Researcher: The target is a DUF1849 domain-containing protein from Roseobacteraceae: MLKTVLSALFILTAQAAAADYATIKSVRATQKGGLWSFTVTISHEDRGWEHFSDAWRVVDKTGKQIAIRELIHPHVDEQPLTRSLSGIDLPDNMKEVGIQVRDTVGGWNPEIKRVPLK
The starting nanobody, numbered sequentially along its chain, is: QVQLQESGGGLVQAGGSLRLSCTTSGLTVSTINLSWFRQAPGEEREFVGAILAIGGYTDYADSVKGRFTISRDNAKNTFYLQMNSLKTEDTAVYYCAAPPPGLTMAERRIDYWGQGTQVTVSS

A model of the two together, with the target as the first chain:
Amino acid sequence: MLKTVLSALFILTAQAAAADYATIKSVRATQKGGLWSFTVTISHEDRGWEHFSDAWRVVDKTGKQIAIRELIHPHVDEQPLTRSLSGIDLPDNMKEVGIQVRDTVGGWNPEIKRVPLK
Amino acid sequence: QVQLQESGGGLVQAGGSLRLSCTTSGLTVSTINLSWFRQAPGEEREFVGAILAIGGYTDYADSVKGRFTISRDNAKNTFYLQMNSLKTEDTAVYYCAAPPPGLTMAERRIDYWGQGTQVTVSS
Repeated sequence: MLKTVLSALFILTAQAAAADYATIKSVRATQKGGLWSFTVTISHEDRGWEHFSDAWRVVDKTGKQIAIRELIHPHVDEQPLTRSLSGIDLPDNMKEVGIQVRDTVGGWNPEIKRVPLK
Repeated sequence: QVQLQESGGGLVQAGGSLRLSCTTSGLTVSTINLSWFRQAPGEEREFVGAILAIGGYTDYADSVKGRFTISRDNAKNTFYLQMNSLKTEDTAVYYCAAPPPGLTMAERRIDYWGQGTQVTVSS
């Protein structure tokens, strides 16, 4: 009797570890004297100089950088982290911006937080 | 040739104050991000604080917040670290350091370092 052995091939796909992106928790946009200010709260498991949230930026609708706020150093114990950027001159007809956050390992989080300009 | 040079270190009693200077050449201070770092004997170099070129924003390590203040003087092409309420644990060699103009601190592009200045806080 010939036994037919059906071998199930288990394909183990090595999944790359998900990037530990910094994330945006909130954005407040305010205007004074025709110039915009943004107050941005981010969250990230900062671990030290090897891996920390290092900037957030304001982008236009095409993803082009308008302004950047560096976060300077690791904030292991100060999360969520809130920092502001002021003095931004935007075209009068611009109705929204995007906010993006970066960390030193994963880079820019591809998720852009859209913010209306009122 | 870009150069950074610290001065103003010395011996001070606990509770005292010192002001360190970082004079730059080959760079314009308004165009660079500048950091202060320190290193105690047998320890790794640690971040103290920084001032950003754009906006002049500052931030500090938790151990020095409220006691240390970074400023710059564009006319003198000089950065300062004002150290108040000094503690014995502030004893270290202090360095000013900068990435090339237009680069962020976090790109690990701190290519320019001063020689260091010793600060010794006695009890």

Modeller: All structures and binding changes here are computed predictions, not laboratory measurements.

Researcher: What happens in the first round, with L52M, Y57F and T58D in the binder's CDR2?

Modeller: Predicted binding is far weaker. In the starting design, L52 rests against target E70 and I72, while T58 only grazes I72. Binder Y57 lies on target R69 and L85 and hydrogen-bonds to the S86 backbone. The variant cannot be placed reliably, so its contacts are unknown. Losing the tyrosine hydroxyl may matter, but the three mutations cannot be separated.

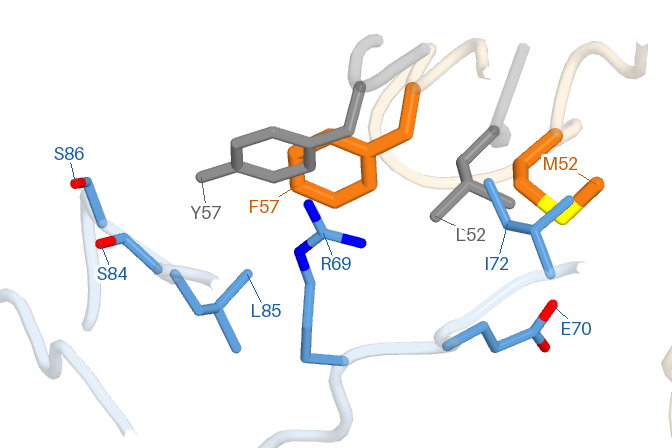
Y57F and L52M near target R69, E70, I72, L85 and S86, with old side chains gray, new ones orange and target residues blue. Throughout, dashed lines are the polar contacts of just the one model drawn; the description keeps to bonds found in a majority of the models.

Researcher: What about E107W, in CDR3?

Modeller: It scores about level with the start, which remains the baseline. The glutamate has no stable contact, while the tryptophan settles against target W49. An added aromatic contact does not guarantee a gain.

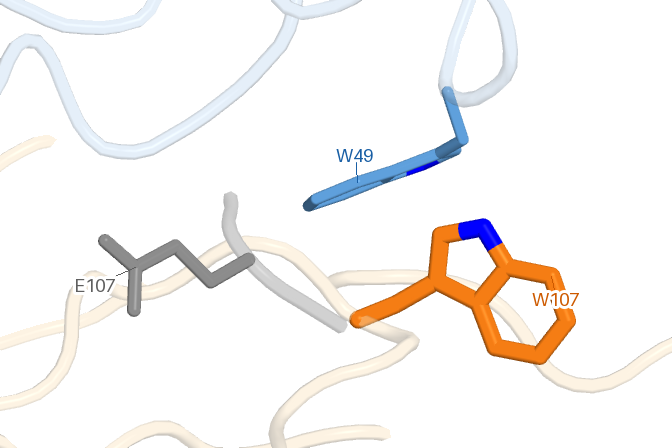
E107W beside target W49, with the old binder superimposed on the new pose.

Researcher: And A50R, in CDR2?

Modeller: That is predicted to diminish binding greatly. Alanine just brushes target I72, and the arginine variant has no dependable placement. A long, charged side chain probably fits poorly where binder F47 and L52 already crowd around that isoleucine.

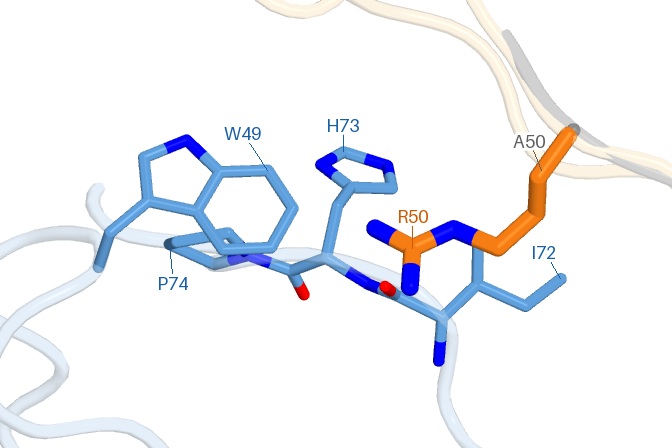
A50R superimposed on the earlier pose, near target W49, I72, H73 and P74.

Researcher: How does P99N, in CDR3, fare?

Modeller: The predicted effect is positive, and it becomes the baseline. Neither residue makes steady contact with the target. Elsewhere, binder Y57 gains a hydrogen bond to the target S84 backbone, and the backbone bond to target E70 passes from binder M105 to G102. Removing proline's rigid ring may let the loop settle differently.

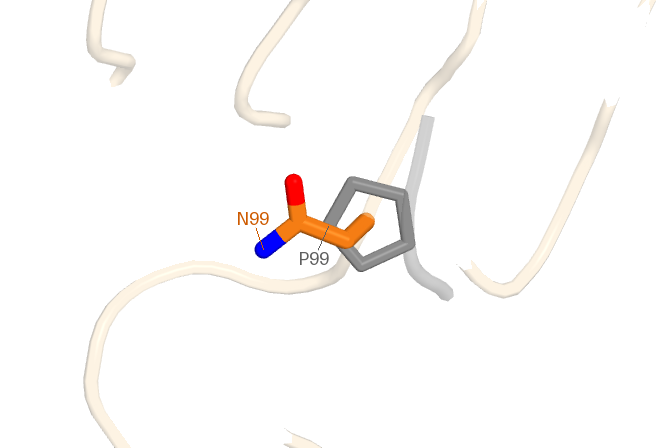
P99N, with no target residue close enough to draw.

Researcher: On that baseline, what do L52A in CDR2 and P100R and R108E in CDR3 do?

Modeller: The modelled interaction gets much weaker. Binder A52 still reaches target I72 but no longer E70. Position 100 has no steady contact either way, and R108E gives up a faint touch on target D54. Lost packing could contribute, as could altered loop shape or charge.

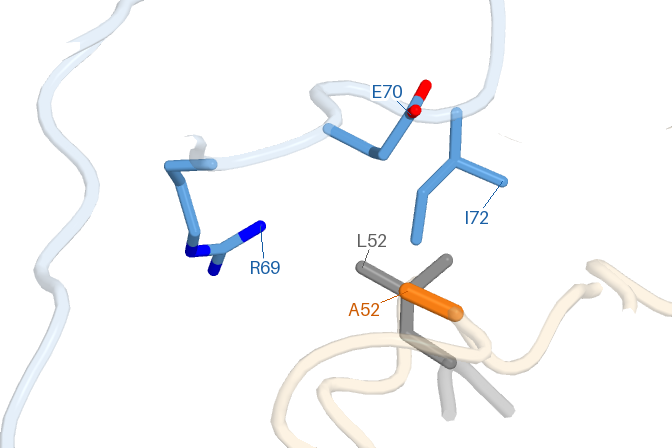
L52A with target R69, E70 and I72.

Researcher: What if E107W is tried again, now alongside P99N?

Modeller: It scores above the baseline and is kept. Where glutamate has no lasting contact, tryptophan only skims target W49. Binder M105 gains a backbone hydrogen bond to target D54, while Y57 loses its bond to target S84. These contacts explain little, but the contrast with round two suggests that the benefit depends on the loop that P99N provides.

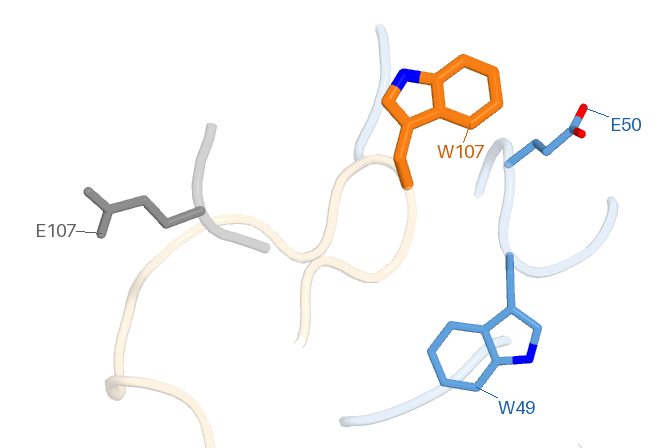
E107W near target W49 and E50, with the old binder superimposed on the new pose.

Researcher: Next come P101A, L103Q and I110F, all in CDR3. What is the result?

Modeller: Together they are predicted to boost binding, and all three join the baseline. Binder F110 packs against target W49, where isoleucine has no steady contact. Position 101 still grazes target E70, and position 103 keeps its backbone bond to target R102. The backbone of binder T104 gains bonds to target R102 and W108, although binder G102 and M105 each lose a bond. Aromatic packing and a resettled loop are both plausible causes, but no mutation can take sole credit.

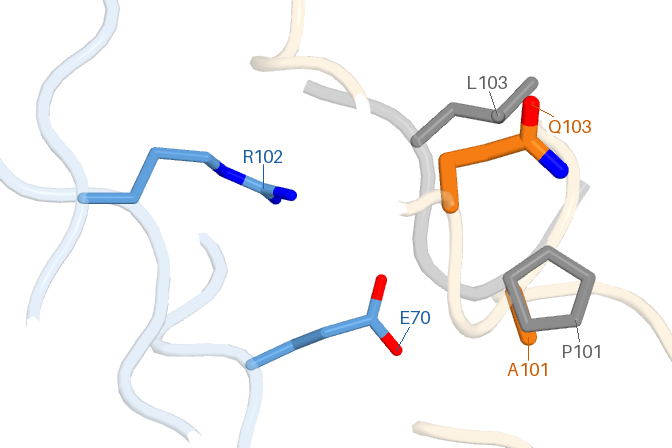
L103Q and P101A with target E70 and R102.

Researcher: What does D59N do in CDR2?

Modeller: It scores far below the baseline. The aspartate hydrogen-bonds to target H73 and H75 and forms a salt bridge with R83. Asparagine lies against target I72 and H73 but makes none of those bonds. Since the two side chains are nearly the same size, the negatively charged carboxylate seems to be what this patch needs.

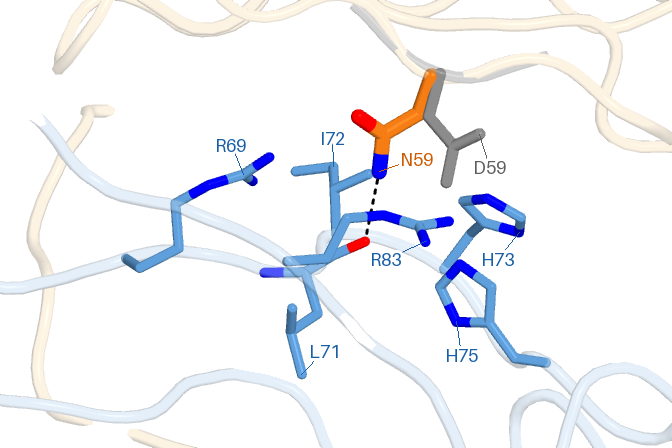
D59N among target I72, H73, H75 and R83.

Researcher: And N33P, Y57W and A106D, one in each CDR?

Modeller: The predicted effect is strongly negative. Proline loses the hydrogen bond from binder N33 to target E70. Tryptophan covers target R69, S84 and L85 but lacks tyrosine's bond to the S86 backbone. Binder A106 nestles against target R102 and T104, whereas aspartate makes only glancing contacts. Any of these losses could matter.

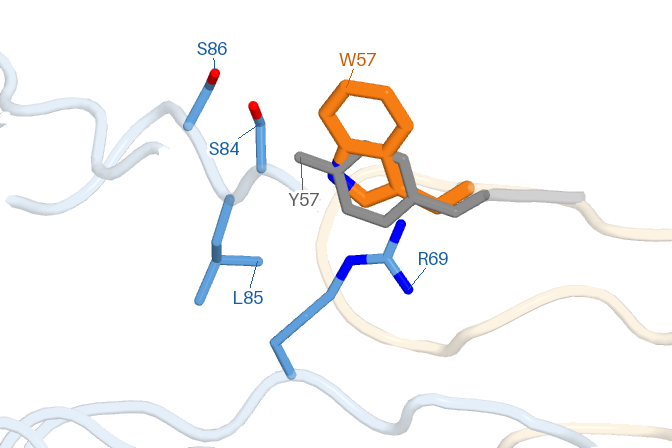
Y57W with target R69, S84, L85 and S86.

Researcher: How about I54Y, in CDR2?

Modeller: Predicted binding is weaker. Isoleucine hardly reaches target I68 and E70, and tyrosine does pack against I68. However, binder Q103 and T104 lose their backbone bonds to target R102, while other CDR3 bonds form. The larger ring may shift the binder into a less favorable fit.

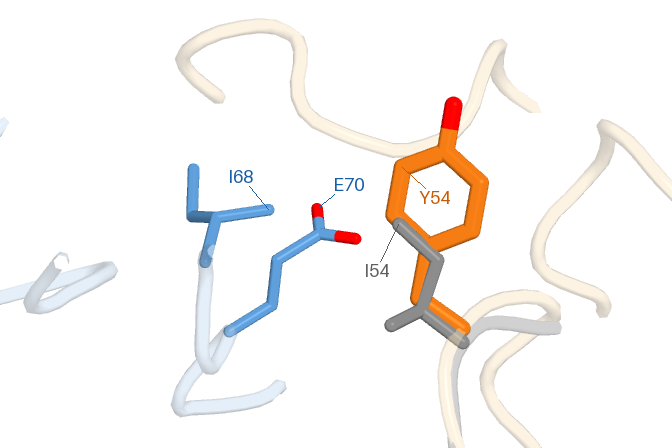
I54Y with target I68 and E70.

Researcher: What follows from G102I, in CDR3?

Modeller: The modelled interaction gets far weaker. Glycine's backbone hydrogen bond to target E70 gives way to a marginal touch. Binder T104 also loses its bond to target W108, and binder W107 stops packing against target W49 and F52. The loop probably needs glycine's small size or backbone freedom here.

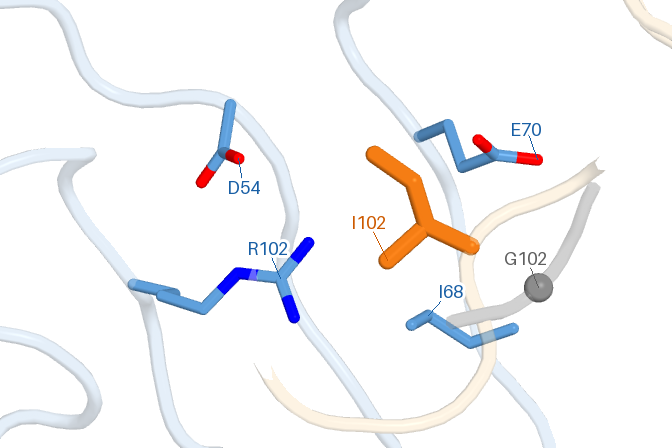
G102I with target D54, I68, E70 and R102.

Researcher: What about L52F in CDR2, with T104D and A106T in CDR3?

Modeller: That combination is predicted to diminish binding sharply. Binder F52 keeps leucine's contacts and adds target L71. Binder D104 leans on target R102 without the former backbone bonds to R102 and W108, and binder T106 merely brushes target T104. Disturbance of CDR3 is a plausible cause, though the bulkier phenylalanine cannot be ruled out.

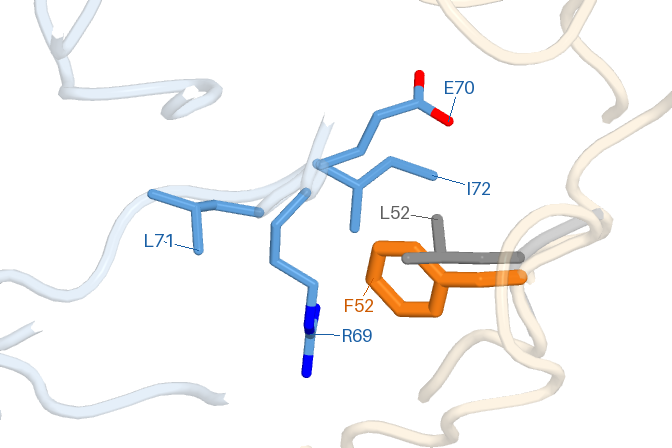
L52F with target R69, E70, L71 and I72.

Researcher: And A106S on its own?

Modeller: It scores below the baseline. Serine does not hold alanine's contacts with target R102 and T104. Its binder neighbours suffer too: T104 and M105 lose backbone bonds, and W107 loses its packing on target W49. Even an added hydroxyl seems enough to unsettle this stretch.

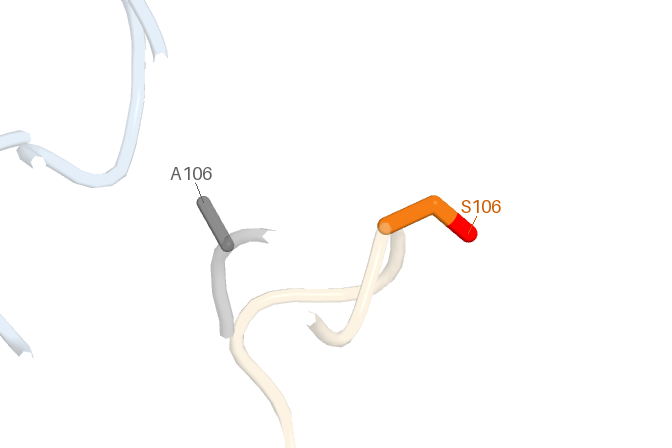
A106S, with the old binder superimposed on the new pose and no target residue close enough to draw.

Researcher: What does A106H do?

Modeller: Its predicted effect is negative. Histidine finds no stable contact to replace alanine's, and binder T104 loses its backbone bonds to target R102 and W108, despite bonding to R102 in another way. Together with the serine, threonine and aspartate variants, this suggests a spot suited to a small, nonpolar side chain.

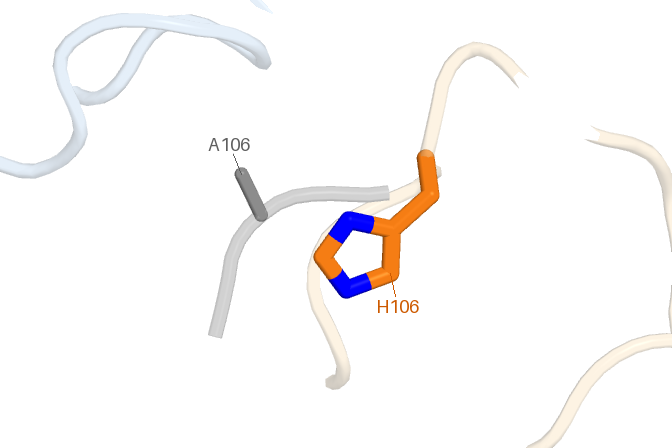
A106H, with the old binder superimposed on the new pose and no target residue within drawing distance.

Researcher: How do L52G and D59Y in CDR2 fare with G102D in CDR3?

Modeller: Predicted binding is much weaker, and no trustworthy arrangement of the complex emerges. The mutations remove the leucine that covers target E70 and I72, the carboxylate that pairs with target R83, and the glycine that bonds to target E70. The earlier single mutations at binder positions 59 and 102 make both suspects, but this round isolates neither.

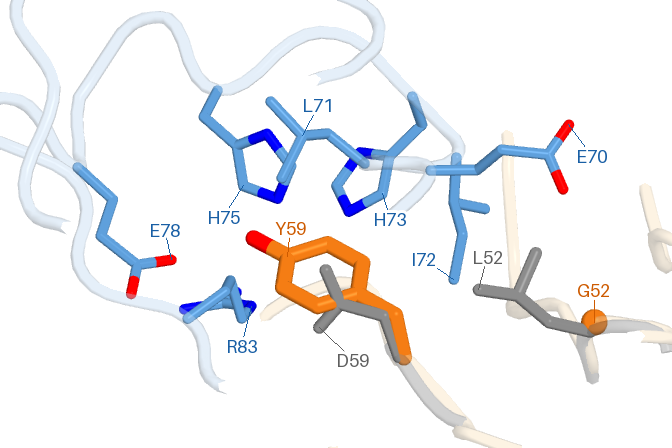
D59Y and L52G superimposed on the earlier pose, near target E70, I72, H73, H75 and R83.

Researcher: Which design is best overall?

Modeller: The one carrying P99N, P101A, L103Q, E107W and I110F. It scores far above the start, and its interface is predicted with confidence. Its sequence is: QVQLQESGGGLVQAGGSLRLSCTTSGLTVSTINLSWFRQAPGEEREFVGAILAIGGYTDYADSVKGRFTISRDNAKNTFYLQMNSLKTEDTAVYYCAANPAGQTMAWRRFDYWGQGTQVTVSS

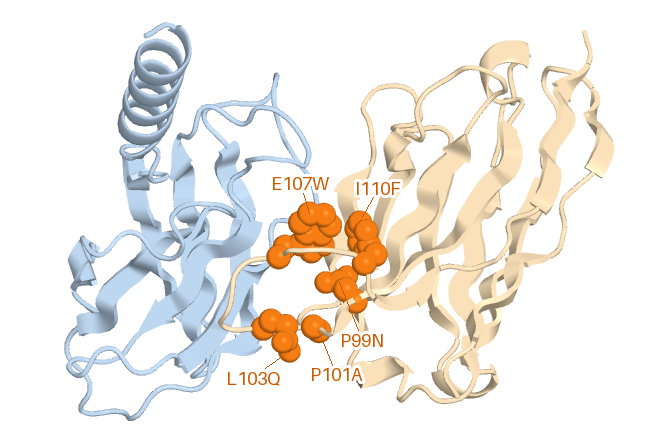
The whole final complex, with the target pale blue, the binder pale orange and the side chains that differ from the start as orange spheres.

Researcher: So what does this target want from a binder?

Modeller: The predictions favor aromatic side chains around target W49, supplied by binder F37 and F47 in the framework and W107 and F110 in CDR3. Target I72 is covered by nonpolar binder residues F47, A50 and L52. Among polar contacts, the clearest preference is for aspartate at binder position 59, facing target H73, H75 and R83. Binder N33 bonds to target E70, and binder Y57 to the target S86 backbone. Both look worth keeping, as does L52, though these three are only changed in combinations.

In CDR3, the predictions favor a loop whose backbone bonds to target D54, E70, R102 and W108, with binder asparagine rather than proline at 99, glycine at 102 and alanine at 106. On the binder, they argue against arginine at 50, tyrosine at 54, losing the charge at 59, bulk at 102, and larger or more polar side chains at 106.